The target is a DUF2188 domain-containing protein from Luteimonas.

Target sequence: MESVHVTLRYNFQAGGWELVDDATSRVHALFHTRTAALASDIVDLLFAPRGGVLCIRGSDGCFESERRYPPALQAVAA

Starting nanobody, numbered sequentially along the chain: QVQLVESGGGLVQPGGSLRLSCAASGSTSGITQMGWYRQAPGEQRESVASMFVGIGTSYADSVKGRFTISRDNAKNTVALQMNSLKPEDTAVYYCHAATYLRGSWTQYWGQGTQVTVSS

Co-folded model of the target and the binder:
Amino acid sequence: MESVHVTLRYNFQAGGWELVDDATSRVHALFHTRTAALASDIVDLLFAPRGGVLCIRGSDGCFESERRYPPALQAVAA
Amino acid sequence: QVQLVESGGGLVQPGGSLRLSCAASGSTSGITQMGWYRQAPGEQRESVASMFVGIGTSYADSVKGRFTISRDNAKNTVALQMNSLKPEDTAVYYCHAATYLRGSWTQYWGQGTQVTVSS
Repeated sequence: MESVHVTLRYNFQAGGWELVDDATSRVHALFHTRTAALASDIVDLLFAPRGGVLCIRGSDGCFESERRYPPALQAVAA
Repeated sequence: QVQLVESGGGLVQPGGSLRLSCAASGSTSGITQMGWYRQAPGEQRESVASMFVGIGTSYADSVKGRFTISRDNAKNTVALQMNSLKPEDTAVYYCHAATYLRGSWTQYWGQGTQVTVSS
């Protein structure tokens, strides 16, 4: 399995920002604010060790930016 | 249908420690995450630490190494051990839980507990 793709988007029903797996549509977590989600290390936990891309949407649902997370190469880096 | 009750707030000098506790009651079987947010006057409510079922624990960068979230001995109870407290940690701390059932989220908040760090 390759890298992980997750979207951070506003869920109007929940009144919060959810992290959703792009491939499986699995909902991983909900944060009260977008800033709280981006300041949390949960995103690092979701992407380890495979790495991946976090797609960040605005409150209007449109793409705003993305963050890239490289794979963890613990055994090689030693 | 979930009620959250916080305890453990108070006044402490810089460098001191406090332990917050939050107990969930009611229809708790759907809780997928529990943790803490805080809000200082004039600021937005920010995440401090959370436990996510099936994922692990997360912390805000500003509290890493000083705060530890853990499960208490009671079911559906989380604690926040706060060490090396700073004046910047002064805020109302809110317990937060979320359920995800049948494709829908529901958020729950405690009433908040004041933590004040000052000499």

All structures and effects described here come from computational prediction, and none has been measured.

The first variant changes the nanobody's Ile55 to Val, Trp105 to Met and Gln107 to Met. Ile55, in CDR2, rests against the target's His28, Ile42 and Leu46. In CDR3, Trp105 covers target residues Ala14, Val27, Ala29 and Leu30 and hydrogen-bonds to Glu18 and, through its backbone, to Gln13. Gln107 touches the target's Leu30 and bonds to the backbone of Ala14 and Gly15. Predicted binding is weaker, so the starting design remains the baseline. No reliable pose emerges, and the loss cannot be assigned to any one mutation.

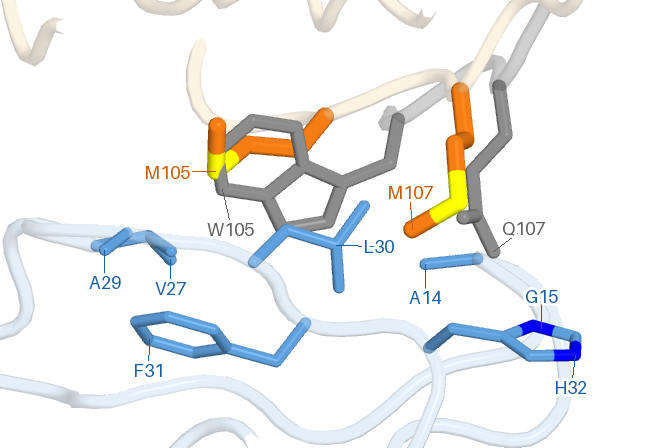
Trp105 to Met and Gln107 to Met near the target's Ala14, Val27 and Leu30, with old side chains in gray, new ones in orange and target residues in blue. In every panel, a dashed line is a polar contact in that particular model; a bond that most other predictions lack is treated as absent in the text.

Next comes Phe52 to Asn, in CDR2. The phenylalanine ring lies against the target's Ala29, Phe31 and Ile42. The modelled interaction gets much weaker, and the nanobody has no dependable placement. All three partners are hydrophobic, and a small polar amide probably covers them poorly.

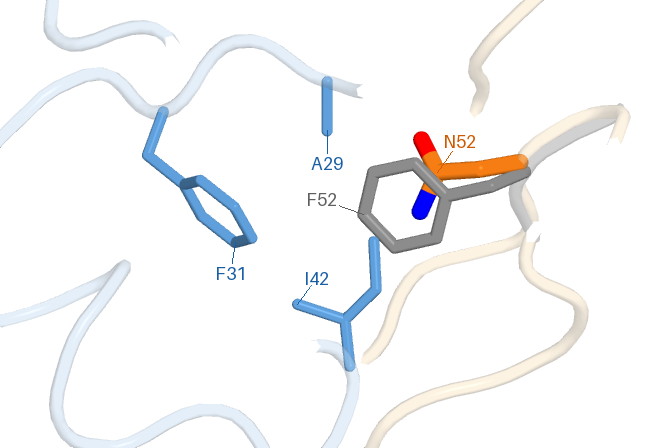
Phe52 to Asn, overlaid on the baseline pose, with the target's Ala29, Phe31 and Ile42.

Phe52 to Asp places a negative charge at the same nonpolar patch. This is predicted to impair binding severely, again leaving the pose uncertain. As with asparagine, losing the ring is the likely cause, and burying a carboxylate would add a further cost.

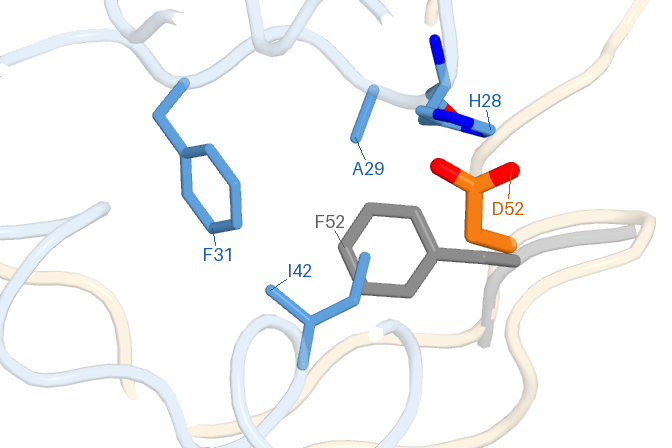
Phe52 to Asp, overlaid on the baseline pose, with the target's His28, Ala29, Phe31 and Ile42.

The next variant pairs Gly54 to Asp with Gln107 to Leu. Gly54, in CDR2, has no consistent contact with the target, while Gln107 has its two backbone partners and its contact with Leu30. Predicted binding is essentially unchanged, and the baseline stays. Asp54 makes no stable contact either, and Leu107 gives up the hydrogen bonds but still leans on the target's Leu30. Those bonds may therefore be dispensable, although the two mutations could be offsetting each other.

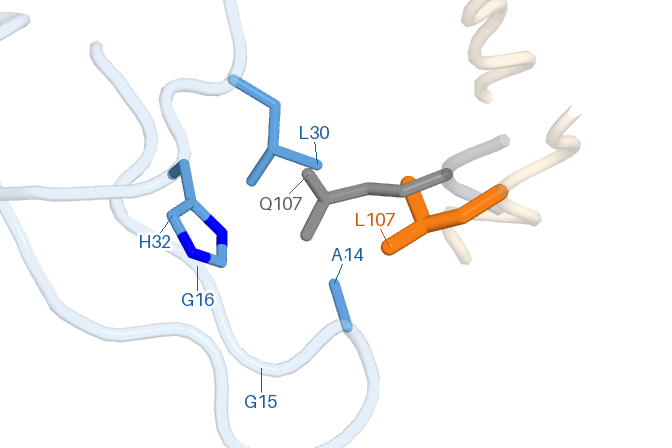
Gln107 to Leu beside the target's Ala14, Gly15 and Leu30.

Gly54 to Asp is then combined with Met34 to Ile, in CDR1. Neither original residue touches the target consistently. This variant outperforms the baseline in silico, and both mutations are carried forward. The new side chains also lack stable contacts, but elsewhere the nanobody's Ser58 gains a hydrogen bond to the target's Asp41, and Gln107 loses its bond to Gly15. The contacts do not clearly explain the gain. A subtle change in how the loops sit is possible, and neither mutation can be credited alone.

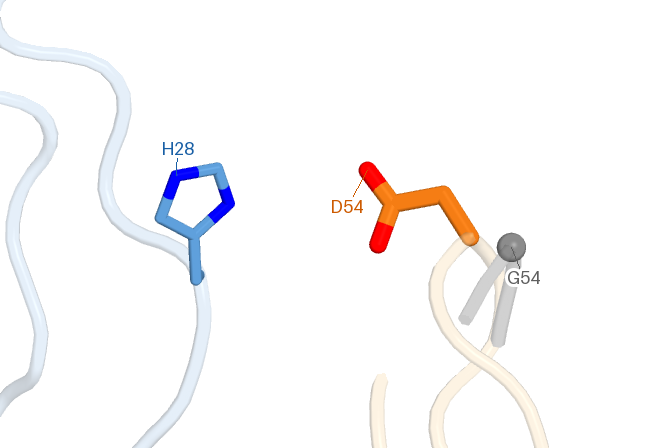
Gly54 to Asp, shown with the target's His28.

Ser58 to His alters a CDR2 residue that now hydrogen-bonds to the target's Asp41 and to the backbone of Ile42, while also packing against Ile42. The modelled interaction gets weaker, and serine stays. His58 touches and hydrogen-bonds to the target's Ser40 and bonds to the backbone of Asp41, but it loses contact with Ile42. The larger ring may fit poorly there, and its new polar contacts apparently do not compensate.

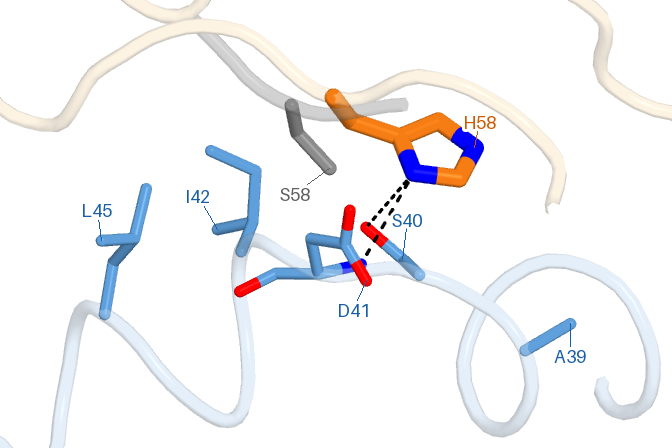
Ser58 to His near the target's Ser40, Asp41 and Ile42.

Trp105 to Lys replaces the CDR3 residue that spans the target's Ala14, Val27, Ala29 and Leu30 and bonds to Glu18 and Gln13. Predicted binding is far weaker, with no trustworthy pose. Lysine could in principle pair with Glu18, but its thin, flexible chain probably cannot stand in for a broad ring across four nonpolar residues.

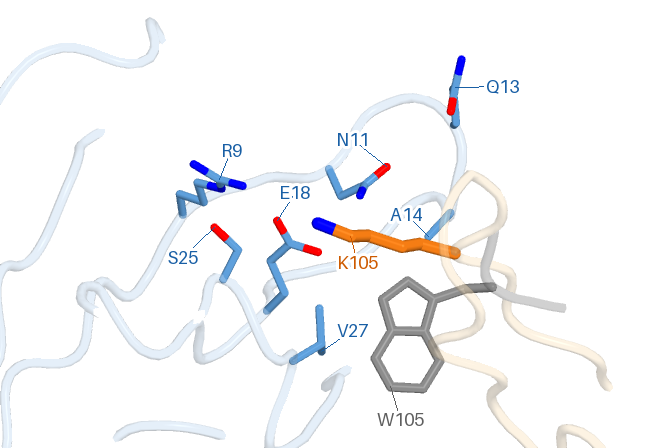
Trp105 to Lys among the target's Gln13, Ala14, Glu18 and Val27.

Three CDR3 mutations follow together: Ser104 to His, Trp105 to Gln and Gln107 to Asn. Ser104 only grazes the target's Gln13, Trp105 holds its nonpolar patch, and Gln107 contacts Leu30 and the backbone of Ala14. The variant underperforms badly in silico and does not settle into a convincing complex. Given the lysine result, losing tryptophan could be enough to explain this, though the other two mutations may contribute.

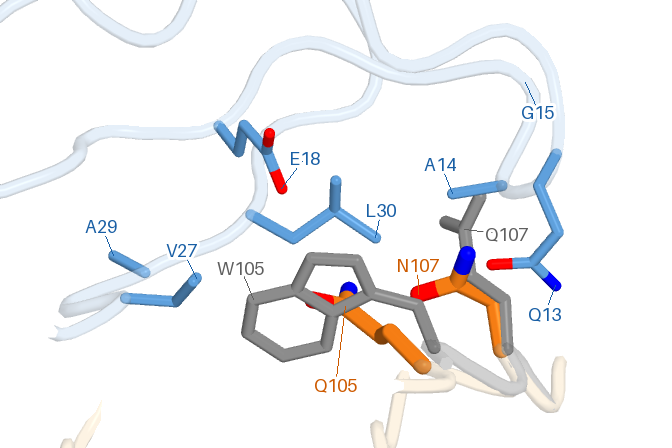
Trp105 to Gln and Gln107 to Asn, overlaid on the baseline pose, with the target's Gln13, Ala14, Glu18 and Leu30.

Trp105 to Phe keeps an aromatic ring at the position facing the target's Ala14, Val27, Ala29, Leu30 and Glu18. It is predicted to impair binding sharply, and the placement is again unreliable. Aromatic character alone seems insufficient. Phenylalanine is smaller and lacks the ring NH that lets tryptophan donate a hydrogen bond to Glu18, and either difference could matter.

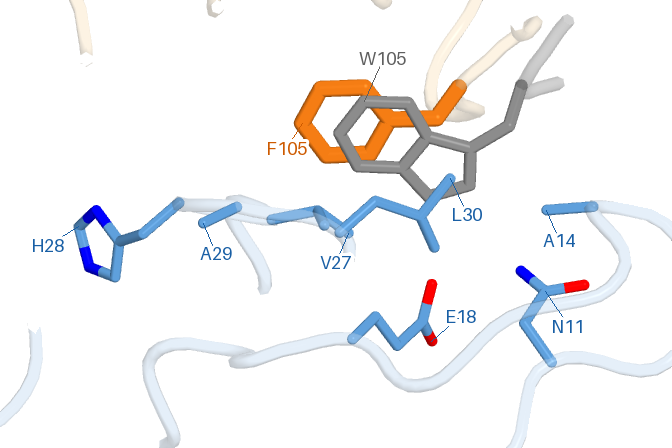
Trp105 to Phe with the target's Ala14, Glu18, Val27, Ala29 and Leu30.

Another variant combines Phe52 to Trp, Ser104 to Leu and Trp105 to Met. It alters the ring on the target's Ala29, Phe31 and Ile42, the light touch on Gln13, and the ring beside Val27 and Leu30. The modelled interaction gets much weaker, and no clear pose is found. The missing Trp105 is again a likely cause, so this says little about whether position 52 could accept a larger ring.

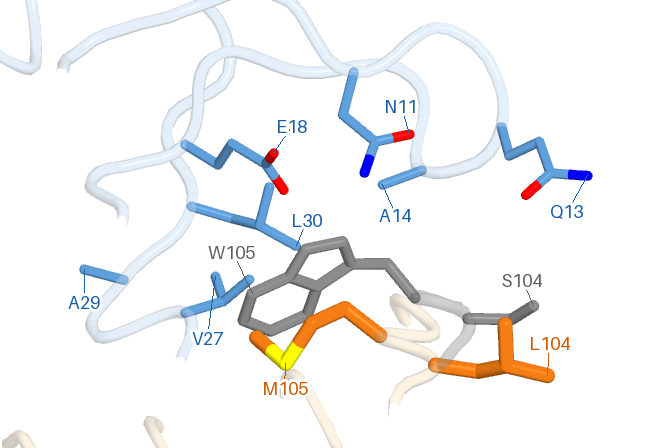
Trp105 to Met and Ser104 to Leu near the target's Gln13, Ala14, Glu18 and Val27.

Tyr59 to Ser, Tyr100 to Ile and Gln107 to Gly are tested as a group. Tyr59, in CDR2, uses its backbone to hydrogen-bond to the target's Asp41. Tyr100, in CDR3, rests on the target's Val27, and Gln107 meets Ala14 and Leu30. Predicted binding is much weaker, without a dependable pose. Serine could keep the backbone bonds, but all three side chains shrink, so lost packing or looser loops may be responsible. Their separate effects are unknown.

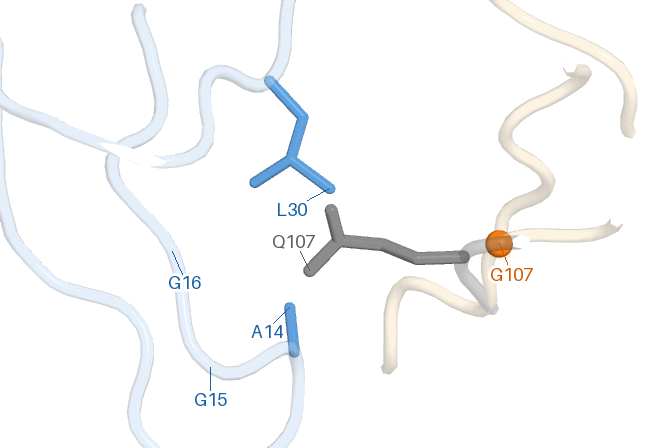
Gln107 to Gly beside the target's Ala14, Gly15, Gly16 and Leu30.

The next set is Ile55 to Arg, Ser58 to Ala and Tyr100 to Thr. On the target, Ile55 contacts His28, Ile42 and Leu46, Ser58 engages Asp41 and Ile42, and Tyr100 lies on Val27. The variant falls far short of the baseline in silico, and its position on the target is unresolved. A long charged arginine at a largely hydrophobic site is a plausible problem, as is reduced coverage of Val27, but this result cannot separate the three mutations.

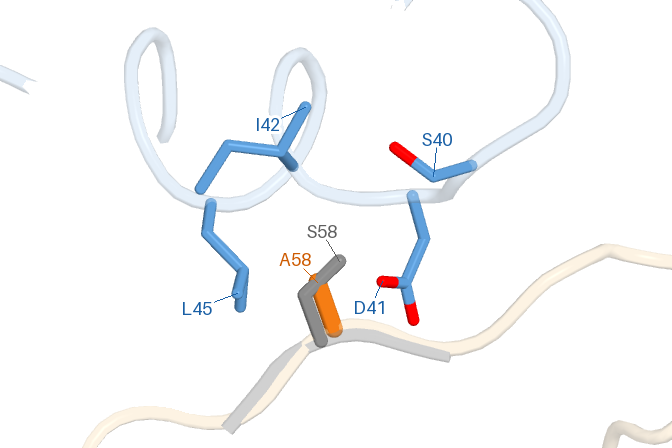
Ser58 to Ala, overlaid on the baseline pose, with the target's Ser40, Asp41, Ile42 and Leu45.

Gln33 to Met joins Trp105 to Lys and Gln107 to Ala. Gln33, in CDR1, packs against the target's Leu30 and hydrogen-bonds to its backbone. Trp105 and Gln107 also touch Leu30, along with Ala14. The combination is predicted to impair binding greatly and yields no credible pose. Lys105 causes a large predicted loss by itself, so little can be concluded about the other two mutations.

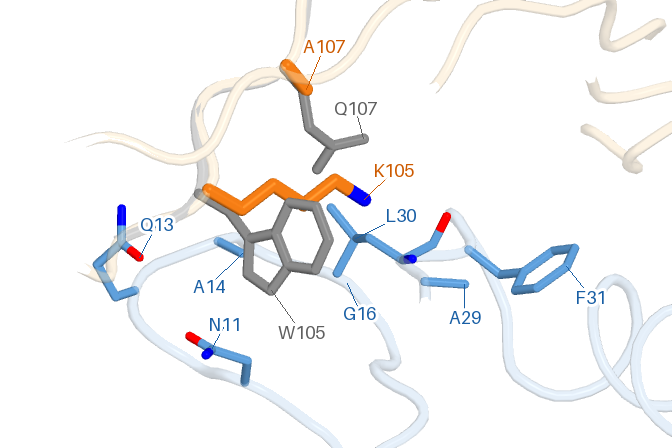
Trp105 to Lys and Gln107 to Ala, overlaid on the baseline pose, with the target's Gln13, Ala14, Ala29 and Leu30.

Ser58 to Ala is now tested alone, removing the hydroxyl from a residue that bonds to the target's Asp41 and the backbone of Ile42. Predicted binding is much stronger, and this variant becomes the baseline. Ala58 keeps only the packing against Ile42. A buried hydroxyl must shed its water, and the serine's hydrogen bonds may not have repaid that cost. A preference for a small nonpolar side chain would also fit the histidine result. It suggests, too, that the earlier triple containing Ala58 suffered from Arg55, Thr100 or both.

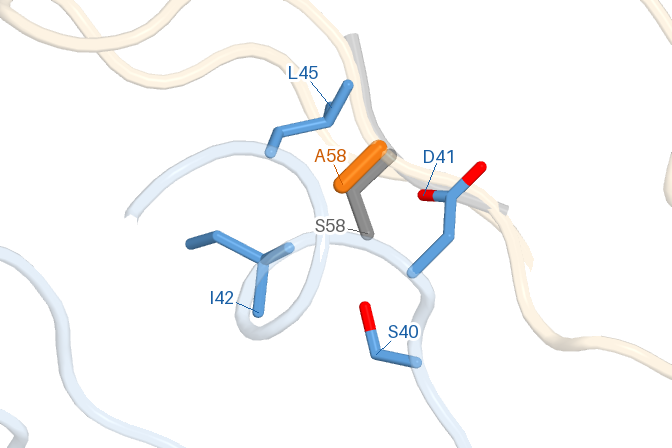
Ser58 to Ala beside the target's Ser40, Asp41, Ile42 and Leu45.

On this background come Asp54 to Gln, Ile55 to Val and Ser104 to Arg. Asp54 just brushes the target's Arg26, Ile55 sits against His28, Ile42 and Leu46, and Ser104 lightly touches Gln13. The modelled interaction gets stronger, and all three mutations enter the baseline. Gln54 skims the target's Val27, Val55 keeps the isoleucine's partners and adds Leu45, and Arg104 packs against Gln13. Valine may seat the loop more snugly, and arginine offers more reach, but no mutation is isolated here. Val55 is at least tolerated, which points toward the CDR3 mutations as the trouble in the first variant.

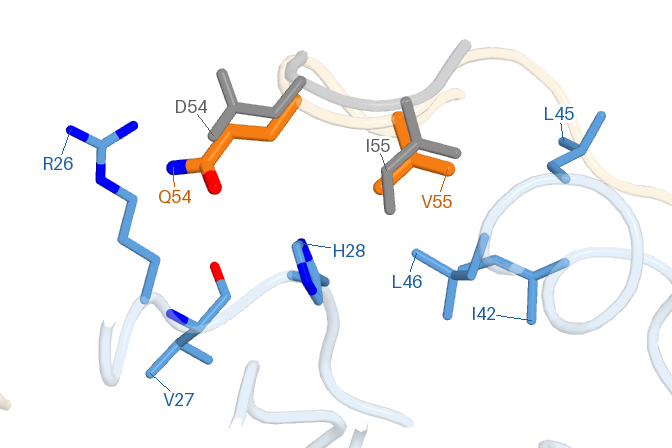
Ile55 to Val and Asp54 to Gln with the target's Arg26, Val27, His28, Ile42, Leu45 and Leu46.

Val53 to Asp changes a CDR2 residue that has no regular contact with the target. Predicted binding stays about level, and valine is retained. Asp53 does not engage the target either, which probably explains why a charge has so little effect here compared with neighboring position 52.

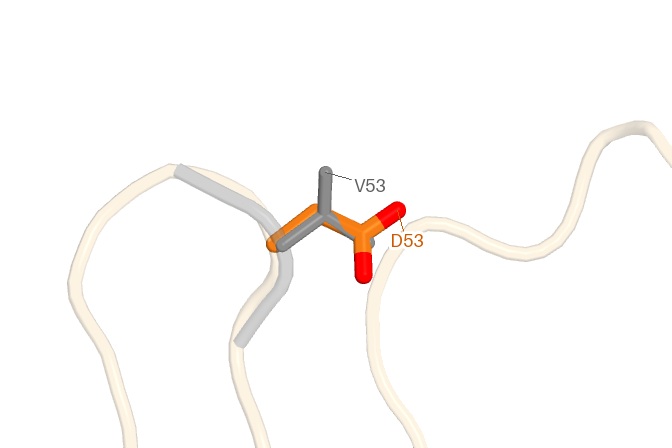
Val53 to Asp, with no target residue close enough to be drawn.

The best design overall carries Met34 to Ile, Gly54 to Gln, Ile55 to Val, Ser58 to Ala and Ser104 to Arg. Its predicted binding is far stronger than that of the starting nanobody, and its interface is modelled with confidence.

Final sequence: QVQLVESGGGLVQPGGSLRLSCAASGSTSGITQIGWYRQAPGEQRESVASMFVQVGTAYADSVKGRFTISRDNAKNTVALQMNSLKPEDTAVYYCHAATYLRGRWTQYWGQGTQVTVSS

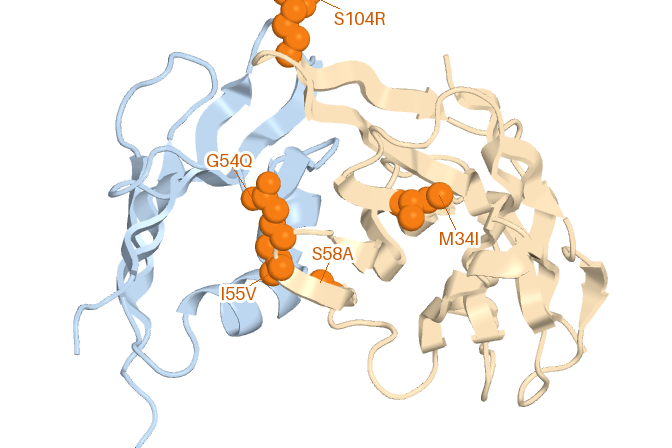
The whole final complex, with the target in pale blue, the nanobody in pale orange and side chains that differ from the start as orange spheres.

For this target, the predictions favor a binder built around two aromatic anchors. Phe52 covers the target's Ala29, Phe31 and Ile42, while Trp105 spans Ala14, Val27, Ala29 and Leu30 and hydrogen-bonds to Glu18. Near the target's Ile42, compact nonpolar side chains are favored, most clearly alanine at binder position 58, with valine at 55 also fitting well.

Other contacts surround these anchors in the final model, though their individual importance is untested. The nanobody's Gln33 and Gln107 bond to the target backbone and touch Leu30, Tyr100 rests on Val27, and Arg104 lies against Gln13. Framework residues Tyr37, Arg45 and Trp109 gather around the target's His32, while Lys64 and the backbone of Tyr59 hold its Asp41. Binder positions 53 and 54 appear to tolerate polar or charged residues.

The predictions argue against small polar or acidic residues at 52, against histidine at 58, and against replacing Trp105, even with phenylalanine. On this surface they favor well-fitted hydrophobic contact over simply adding hydrogen bonds.